The starting design was a 118-residue nanobody (VHH) modelled against a toxin from Aquificota, whose sequence here may be just one domain of the protein. All structures and outcomes below came from computation, and no binding claim has been backed by experiment.

Target sequence: MVFTWDTDKNQKLKNSEDRNFKGFEDVILAILEDRLLDILENKNYPNQVILVVEIEDYIYAVPTILSIEEYEEGKTIFAEFKTLYPSRKLSKMYKGGKKNE

Starting nanobody: QVKLEESGGGLVQAGGSLRLSCAASGSTARRYRMGWFRQAPGKEREFVADITPFFGITYYADSVKGRFTIYRDNYKNTVYLQMNSLKPEDTAVYYCNARWRPSGDEYWGQGTQVTVSS

Predicted complex (target, then binder):
């Protein structure tokens, strides 16, 4: 897998209280920890998907340009992260299945 | 709800190959981490291999690395276990498993018998 992003954007996210100071490195860690919960269509930006990830008890939407290149030896997934934000709507949808809280 | 249907088991000579299939159905099946466990008579069920949803990251038990390959068809929500260089020690009932971490939901298939003769 190959992950890319705009370095200046990532720095702004990591300095933002509205984003709980999360950056794209936190998204990579979530994916590696089996915390990628879903991939949704982005109807506003048809060339993007929305990754639904869990980071430290919050659900984040991560608009991403996703492509898959297939080779004889296998395939490589390319993911360009565009931004991230916590989502109350997605939290209700994906943490609503959580019992006993 | 997720329902799992295994197929592809059978009798095979040592050194042979089999491919197991596990079809998952249900509205949320695509998000589940899926894999295979096996249980030989008189032994505990043991992990064989699994694959994450979406990006398809694979994990294998040491005893099958290099011989078994797990892969997933996301359009069909079907997971395959290609078993090569089979040994009599691989004889077991193979169970398909699906898990979704946030809810703790876990589903098992009924199992498919794999028998490897020497």
């Amino acid at each position: 897998m190959v992950f890319t992003w705009d370095t200046d954007k990532n720095q702004k996210l990591k300095n933002s209280e509205d984003r709980n100071f999360k950056g794209f490195e936190d998204v990579i860690l979530a994916i590696l920890e089996d915390r990628l919960l879903d991939i949704l269509e982005n109807k506003n930006y048809p060339n993007q998907v929305i990754l639904v990830v869990e980071i430290e008890d919050y659900i984040y939407a991560v608009p991403t340009i996703l492509s898959i290149e297939e080779y004889e030896e296998g395939k490589t997934i390319f993911a360009e992260f565009k931004t991230l934000y916590p989502s109350r709507k997605l939290s209700k949808m994906y943490k609503g299945g959580k019992k006993n809280e | 709800q997720v329902k799992l249907e295994e197929s592809g088991g059978g009798l095979v000579q040592a050194g042979g190959s089999l491919r197991l299939s596990c079809a998952a159905s249900g509205s949320t099946a695509r998000r589940y981490r899926m894999g295979w466990f096996r249980q030989a008579p008189g032994k505990e069920r043991e992990f064989v291999a699994d694959i994450t949803p979406f990006f398809g990251i694979t994990y294998y038990a040491d005893s099958v690395k290099g011989r078994f390959t797990i892969y997933r068809d996301n359009y069909k929500n079907t997971v395959y276990l290609q078993m090569n260089s089979l040994k009599p020690e691989d004889t077991a009932v193979y169970y398909c498993n699906a898990r979704w971490r946030p809810s703790g939901d876990e589903y098992w298939g009924q199992g498919t018998q794999v028998t490897v003769s020497s």

Residues are numbered sequentially along each chain, not by an antibody scheme, and all mutations are in the binder.

The nanobody sat over a loop and strand spanning target D34 to I39. In CDR1, R30 formed a salt bridge with target D38, and R33 with target D34. In CDR2, F54 lay along target L36, L37, D38 and I39, while F55 filled a hydrophobic patch made of target M1, I31, L36, I39, L66 and I77. In CDR3, W100 rested on target Y94, P102 on target L37, and R101 against the like-charged target R35. Each trial was built on and compared with the incumbent, the best design up to that point.

## Trial 1: T52V and F54Y

In CDR2, T52 only grazed target D34, whereas F54 covered target L36 to I39. Predicted affinity decreased sharply, and the variant could not be placed with confidence. Losing one hydroxyl or adding the other may have disturbed the loop, but the effects could not be separated.

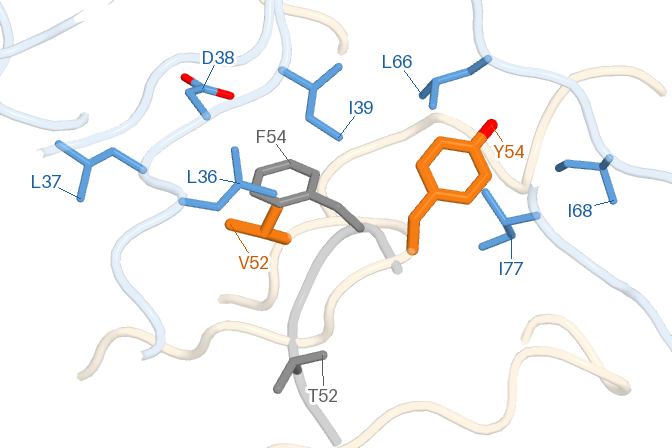
F54Y and T52V near target L36, L37, D38 and I39, with old side chains gray, new ones orange and target residues blue. Each close-up shows one of several predicted models, with close polar atoms joined by dashes; a bond that most other predictions lack is treated as absent in the text.

## Trial 2: T52S, R99K and D105R

T52 lightly touched target D34, and R99 and D105 in CDR3 had no consistent partner. The result was a predicted gain, and this design became the incumbent.

S52 still brushed target D34 and K99 remained unengaged, but R105 formed a salt bridge with target E101. CDR1 also gained contacts: T28 hydrogen-bonded to the target E101 backbone, and R31 paired with target D38. Replacing a negative charge with a positive one near the target's acidic C-terminus plausibly helped, though it was not tested alone.

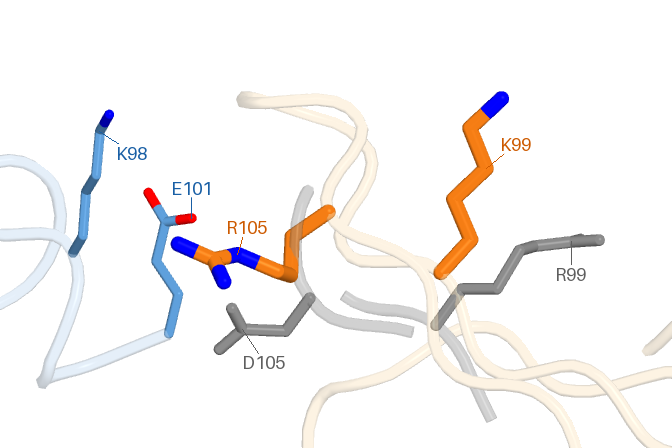
D105R and R99K with target K98 and E101.

## Trial 3: R33H and F55M

R33 was salt-bridged to target D34, and F55 occupied the hydrophobic patch. The pair was computed to be highly unfavorable, leaving no reliable pose. Histidine is shorter than arginine and mostly neutral, and methionine lacks a rigid ring, so either could have loosened an anchor.

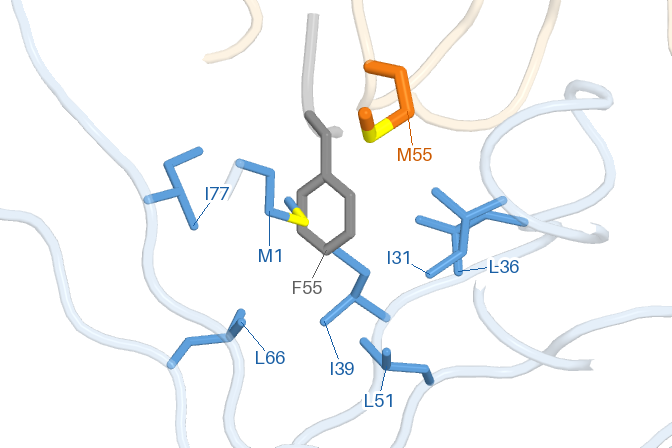
F55M at target M1, I31, L36, I39 and L66.

## Trial 4: Y32N, P53Y and F55W

Y32 in CDR1 lay against target E101 and hydrogen-bonded to its backbone, P53 skimmed target D34 and L36, and F55 sat in the patch. These mutations were predicted to destabilize the complex severely, and no dependable binding mode emerged. Larger rings may have crowded CDR2, while asparagine may have been too short to replace Y32.

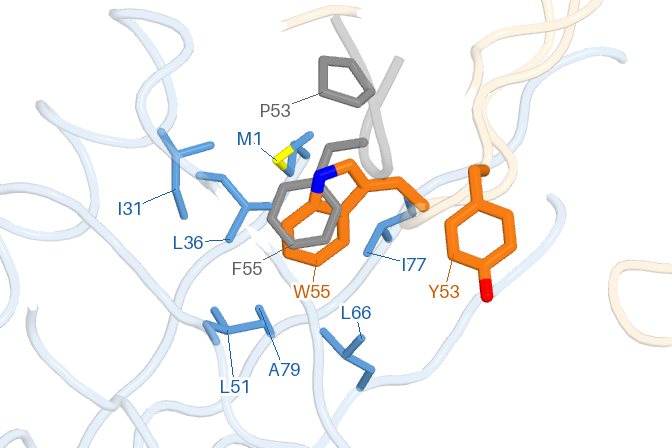
F55W and P53Y beside target M1, I31, L36 and L66.

## Trial 5: R31G and W100S

R31 formed a salt bridge with target D38, touched target Y94 and hydrogen-bonded to the target N100 backbone. W100 now rested on target L37 and E101. Predicted affinity decreased.

G31 made no lasting contact, and S100 scarcely reached target E101. Binder R101 picked up target E33, but T28 and Y32 lost their hydrogen bonds to the target E101 backbone. Removing both large side chains probably left the target's C-terminal tail with less support.

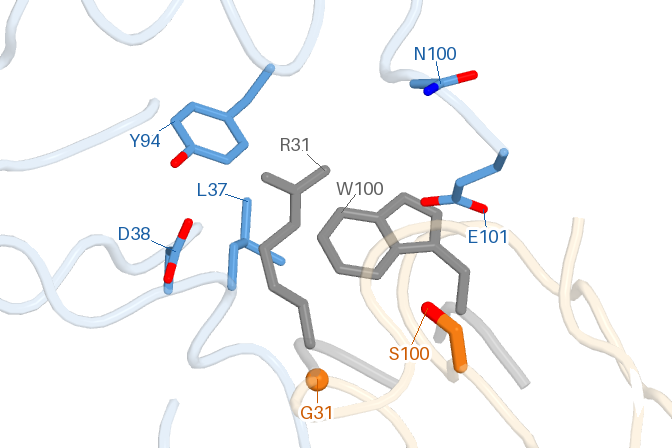
R31G and W100S with target L37, D38, Y94, N100 and E101.

## Trial 6: R31I, Y32H and W100H

R31 linked target D38, Y94 and N100, Y32 held target E101, and W100 touched target L37 and E101. A large predicted loss followed, with no trustworthy pose. Isoleucine cannot form a salt bridge and the histidines offered smaller rings, so several holds on the tail region may have weakened together.

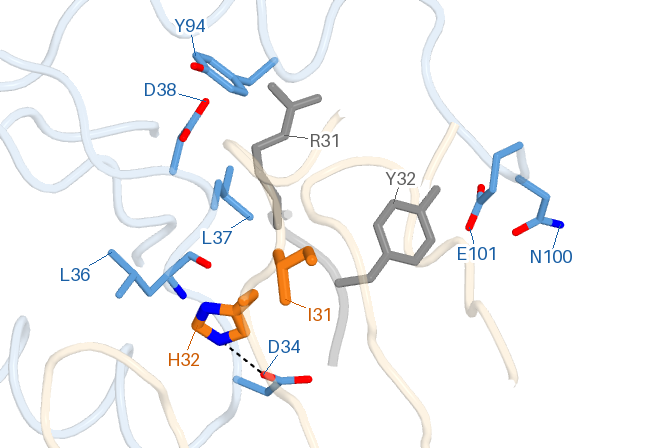
R31I and Y32H near target D38, Y94, N100 and E101.

## Trial 7: R33G, S52I and F55W

R33 paired with target D34, S52 brushed that same residue, and F55 filled the patch. The combination was computed to be strongly unfavorable, and its placement was uncertain. Likely contributors were the missing charge opposite target D34 and the extra bulk in CDR2.

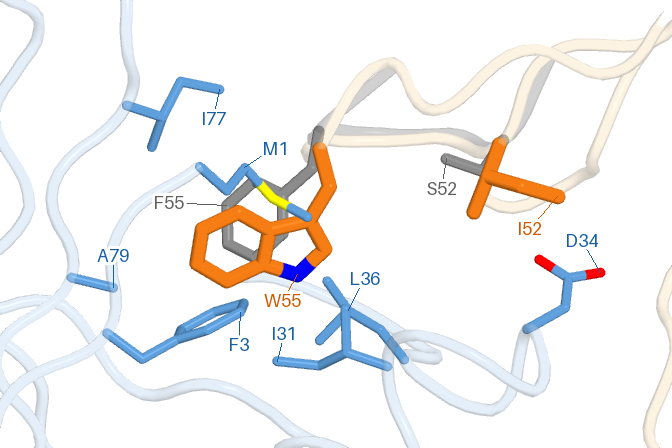
F55W and S52I, laid onto the earlier design's pose, near target M1, I31, D34 and L36.

## Trial 8: T28H and F55I

T28 contacted target N100 and E101, hydrogen-bonding to the latter's backbone, while F55 lay in the patch. Predicted affinity fell steeply, and the model settled on no convincing arrangement. Isoleucine is hydrophobic but branched rather than flat, which suggested that shape mattered at 55, although T28H could also have been responsible.

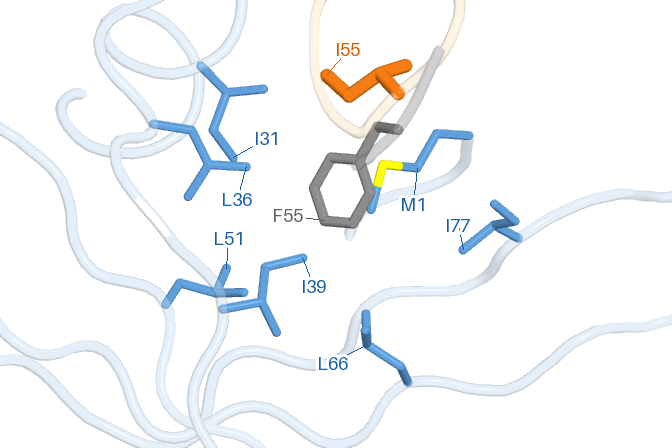
F55I among target M1, I31, L36, I39 and L66.

## Trial 9: R31Q and F54Y

R31 held target D38, Y94 and N100, and F54 ran along target L36 to I39. The pair was predicted to destabilize the complex.

Y54 kept the old packing and added hydrogen bonds to target D38 and the target L37 backbone. Q31, however, only grazed those residues. R30 also lost its salt bridge to target D38, and T28 let go of target E101. The new hydrogen bonds apparently did not repay the lost charge pairing. Since tyrosine could be accommodated here, suspicion for trial 1 shifted somewhat toward T52V.

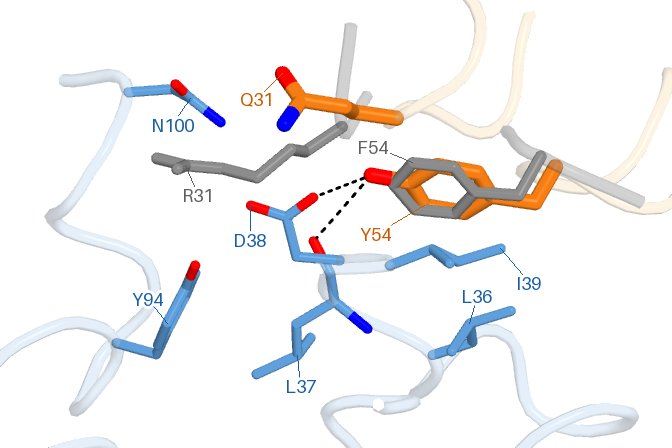
F54Y and R31Q with target L36, L37, D38, I39 and Y94.

## Trial 10: W100R and P102A

In CDR3, W100 lay against target L37 and E101, and P102 against target L37. Predicted affinity increased greatly, making this the incumbent.

R100 hydrogen-bonded to the backbones of target L37 and K99, and the A102 backbone bonded to target N100. F55 gained contact with target L51. Some polar contacts disappeared, including the salt bridge from R105 to target E101, and R31 moved near the like-charged target K99. Arginine can donate hydrogen bonds to separate carbonyls, and replacing proline frees a backbone NH, so the mutations may have worked together to secure the tail.

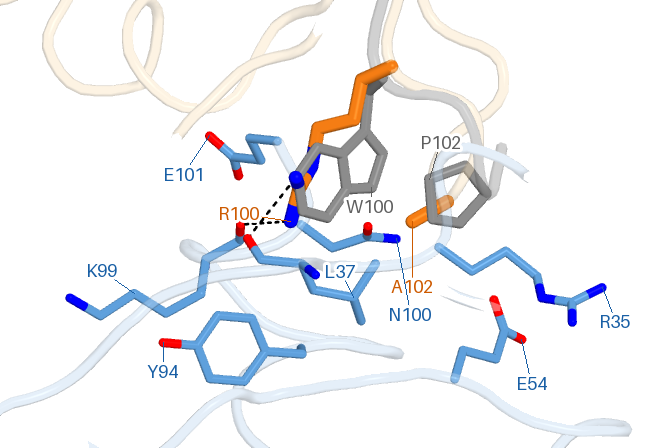
W100R and P102A with target L37, K99, N100 and E101.

## Trial 11: R30K and F55W

R30 was salt-bridged to target D38, and F55 contacted target M1, I31, L36, I39, L51 and L66. The outcome was a large predicted loss, without a credible pose. Because lysine preserved the charge, an oversized tryptophan seemed the likelier cause, though arginine's geometry may also have mattered.

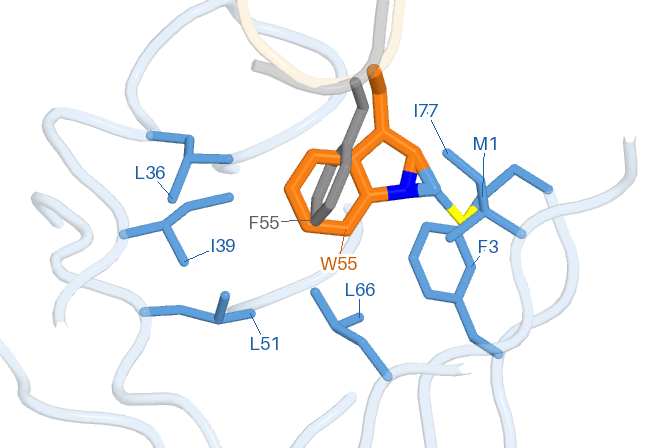
F55W at target M1, L36, I39, L51 and L66.

## Trial 12: R100D and A102P

R100 bonded to the target L37 and K99 backbones, and A102 to target N100. These changes were computed to be very unfavorable.

The pose shifted. D100 found no stable partner, and the restored proline returned to target L37 without the hydrogen bond. T28 lost its bond to target E101, and R31 its salt bridge to target D38. Aspartate is short and cannot donate to carbonyls, so this probably undid the CDR3 network of trial 10.

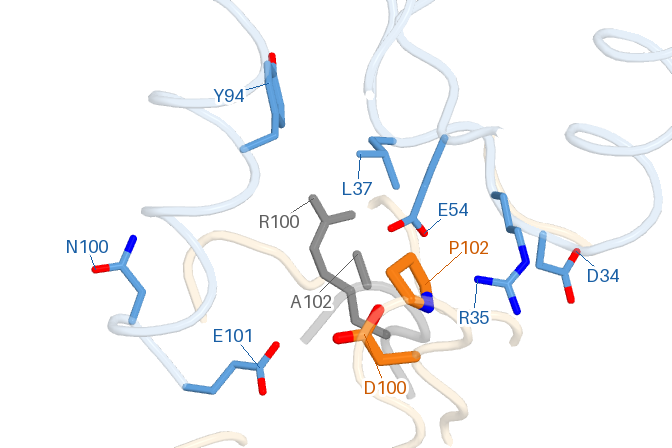
A102P and R100D near target L37, Y94, N100 and E101.

## Trial 13: R30S, R33L and K99Y

R30 and R33 formed salt bridges with target D38 and D34 respectively, and binder K99 just reached target D34. Together the mutations lowered predicted affinity.

S30 was disengaged, L33 touched target D34 without charge pairing, and Y99 remained marginal. Binder I57 gained contact with target L32, but Y32 lost its hydrogen bond to target E101. The missing salt bridges were the most plausible explanation.

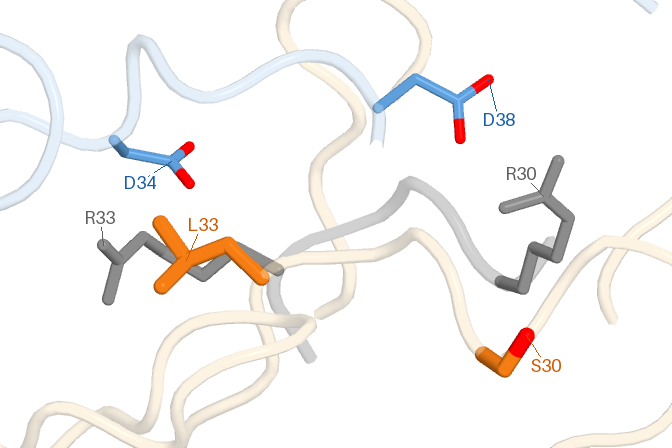
R33L and R30S opposite target D34 and D38.

## Trial 14: F55P and R101Y

F55 filled the patch, while R101 lay along target E33, D34 and R35 and hydrogen-bonded to the E33 backbone. The variant was predicted to destabilize the complex greatly and could not be positioned reliably. Proline probably left the patch underfilled and constrained CDR2, obscuring any benefit from removing a positive charge near target R35.

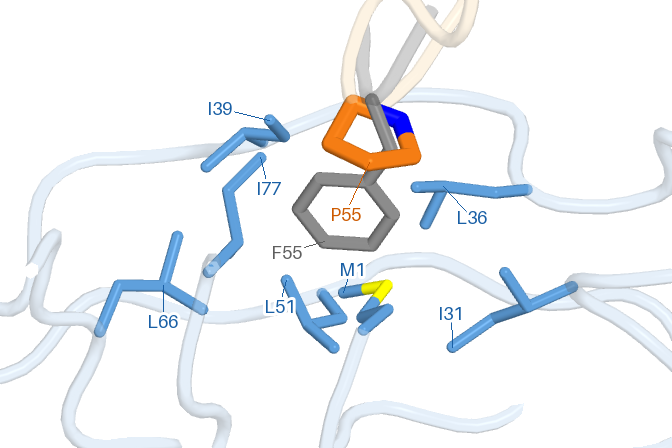
F55P with target M1, I31, L36, I39, L51 and L66.

## Trial 15: R30L, R33N and S103N

R30 paired with target D38, R33 paired with target D34, and S103 in CDR3 hydrogen-bonded to the target N100 backbone. Predicted affinity dropped substantially.

The binder moved, with L30 skimming target M1, I39 and L66, N33 unengaged, and N103 hardly touching target E101. T28 and Y32 lost their bonds to the target E101 backbone, and new contacts such as T28 with target E41 did not compensate. The pose had survived losing these arginines in trial 13, so the particular replacements or S103N may have added to the damage.

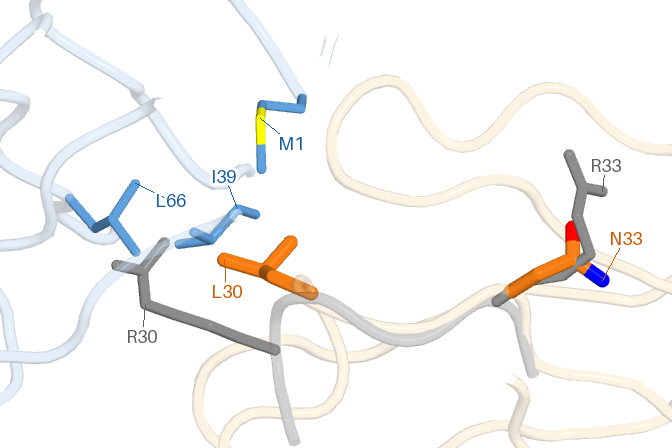
R30L and R33N, with the old binder laid onto the new pose, near target M1, I39 and L66.

## Trial 16: T28D, F55L and R100F

T28 bonded to the target E101 backbone, F55 filled the patch, and R100 bonded to the target L37 and K99 backbones. This set produced a large predicted loss.

D28 had no regular contact, perhaps repelled by target E101. L55 reached only target M1 and L36, and F100 rested on target K98 and E101 without hydrogen bonding. Binder Y59 also lost its bond to the target L32 backbone. Both the hydrophobic and the polar anchoring appeared to have eroded.

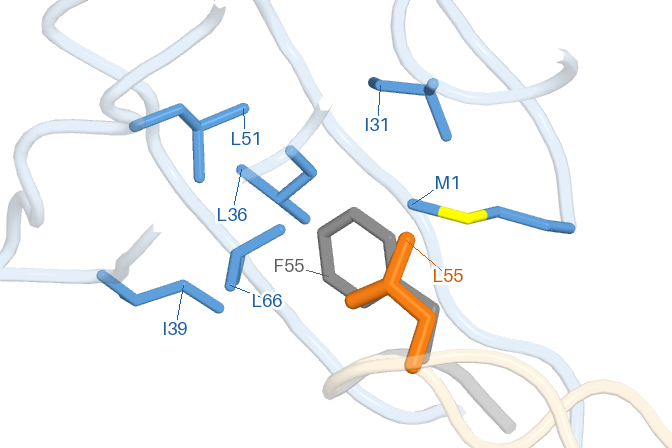
F55L beside target M1, I31, L36, I39, L51 and L66.

## What the target wants

The best design came from trial 10 and carried T52S, R99K, W100R, P102A and D105R. Its predicted affinity was far higher than that of the start, although its modelled interface was only moderately confident.

Final sequence: QVKLEESGGGLVQAGGSLRLSCAASGSTARRYRMGWFRQAPGKEREFVADISPFFGITYYADSVKGRFTIYRDNYKNTVYLQMNSLKPEDTAVYYCNAKRRASGREYWGQGTQVTVSS

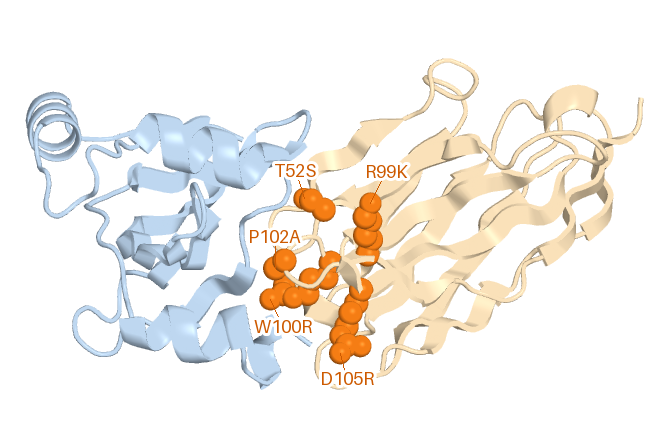
The whole final complex, with the target pale blue, the binder pale orange and side chains that differ from the start as orange spheres.

Mutations were always tested in groups, so preferences at single positions remain inferences. The predictions favored phenylalanine at binder position 55, filling the patch around target M1, I31, L36, I39, L51 and L66, with F54 alongside on the strand. Every variant carrying methionine, tryptophan, isoleucine, leucine or proline at 55 showed a large predicted loss.

They also favored arginines at binder positions 30 and 31 against target D38, and at 33 against target D34. At the target's tail they favored hydrogen bonding: binder T28 and Y32 to target E101, a long donor such as R100 spanning the target L37 and K99 backbones, and a non-proline residue at 102 joining S103 on target N100. The changes to avoid, by these predictions, were neutralizing the CDR1 arginines, adding bulk at 52 or 53, and placing acidic side chains near the tail.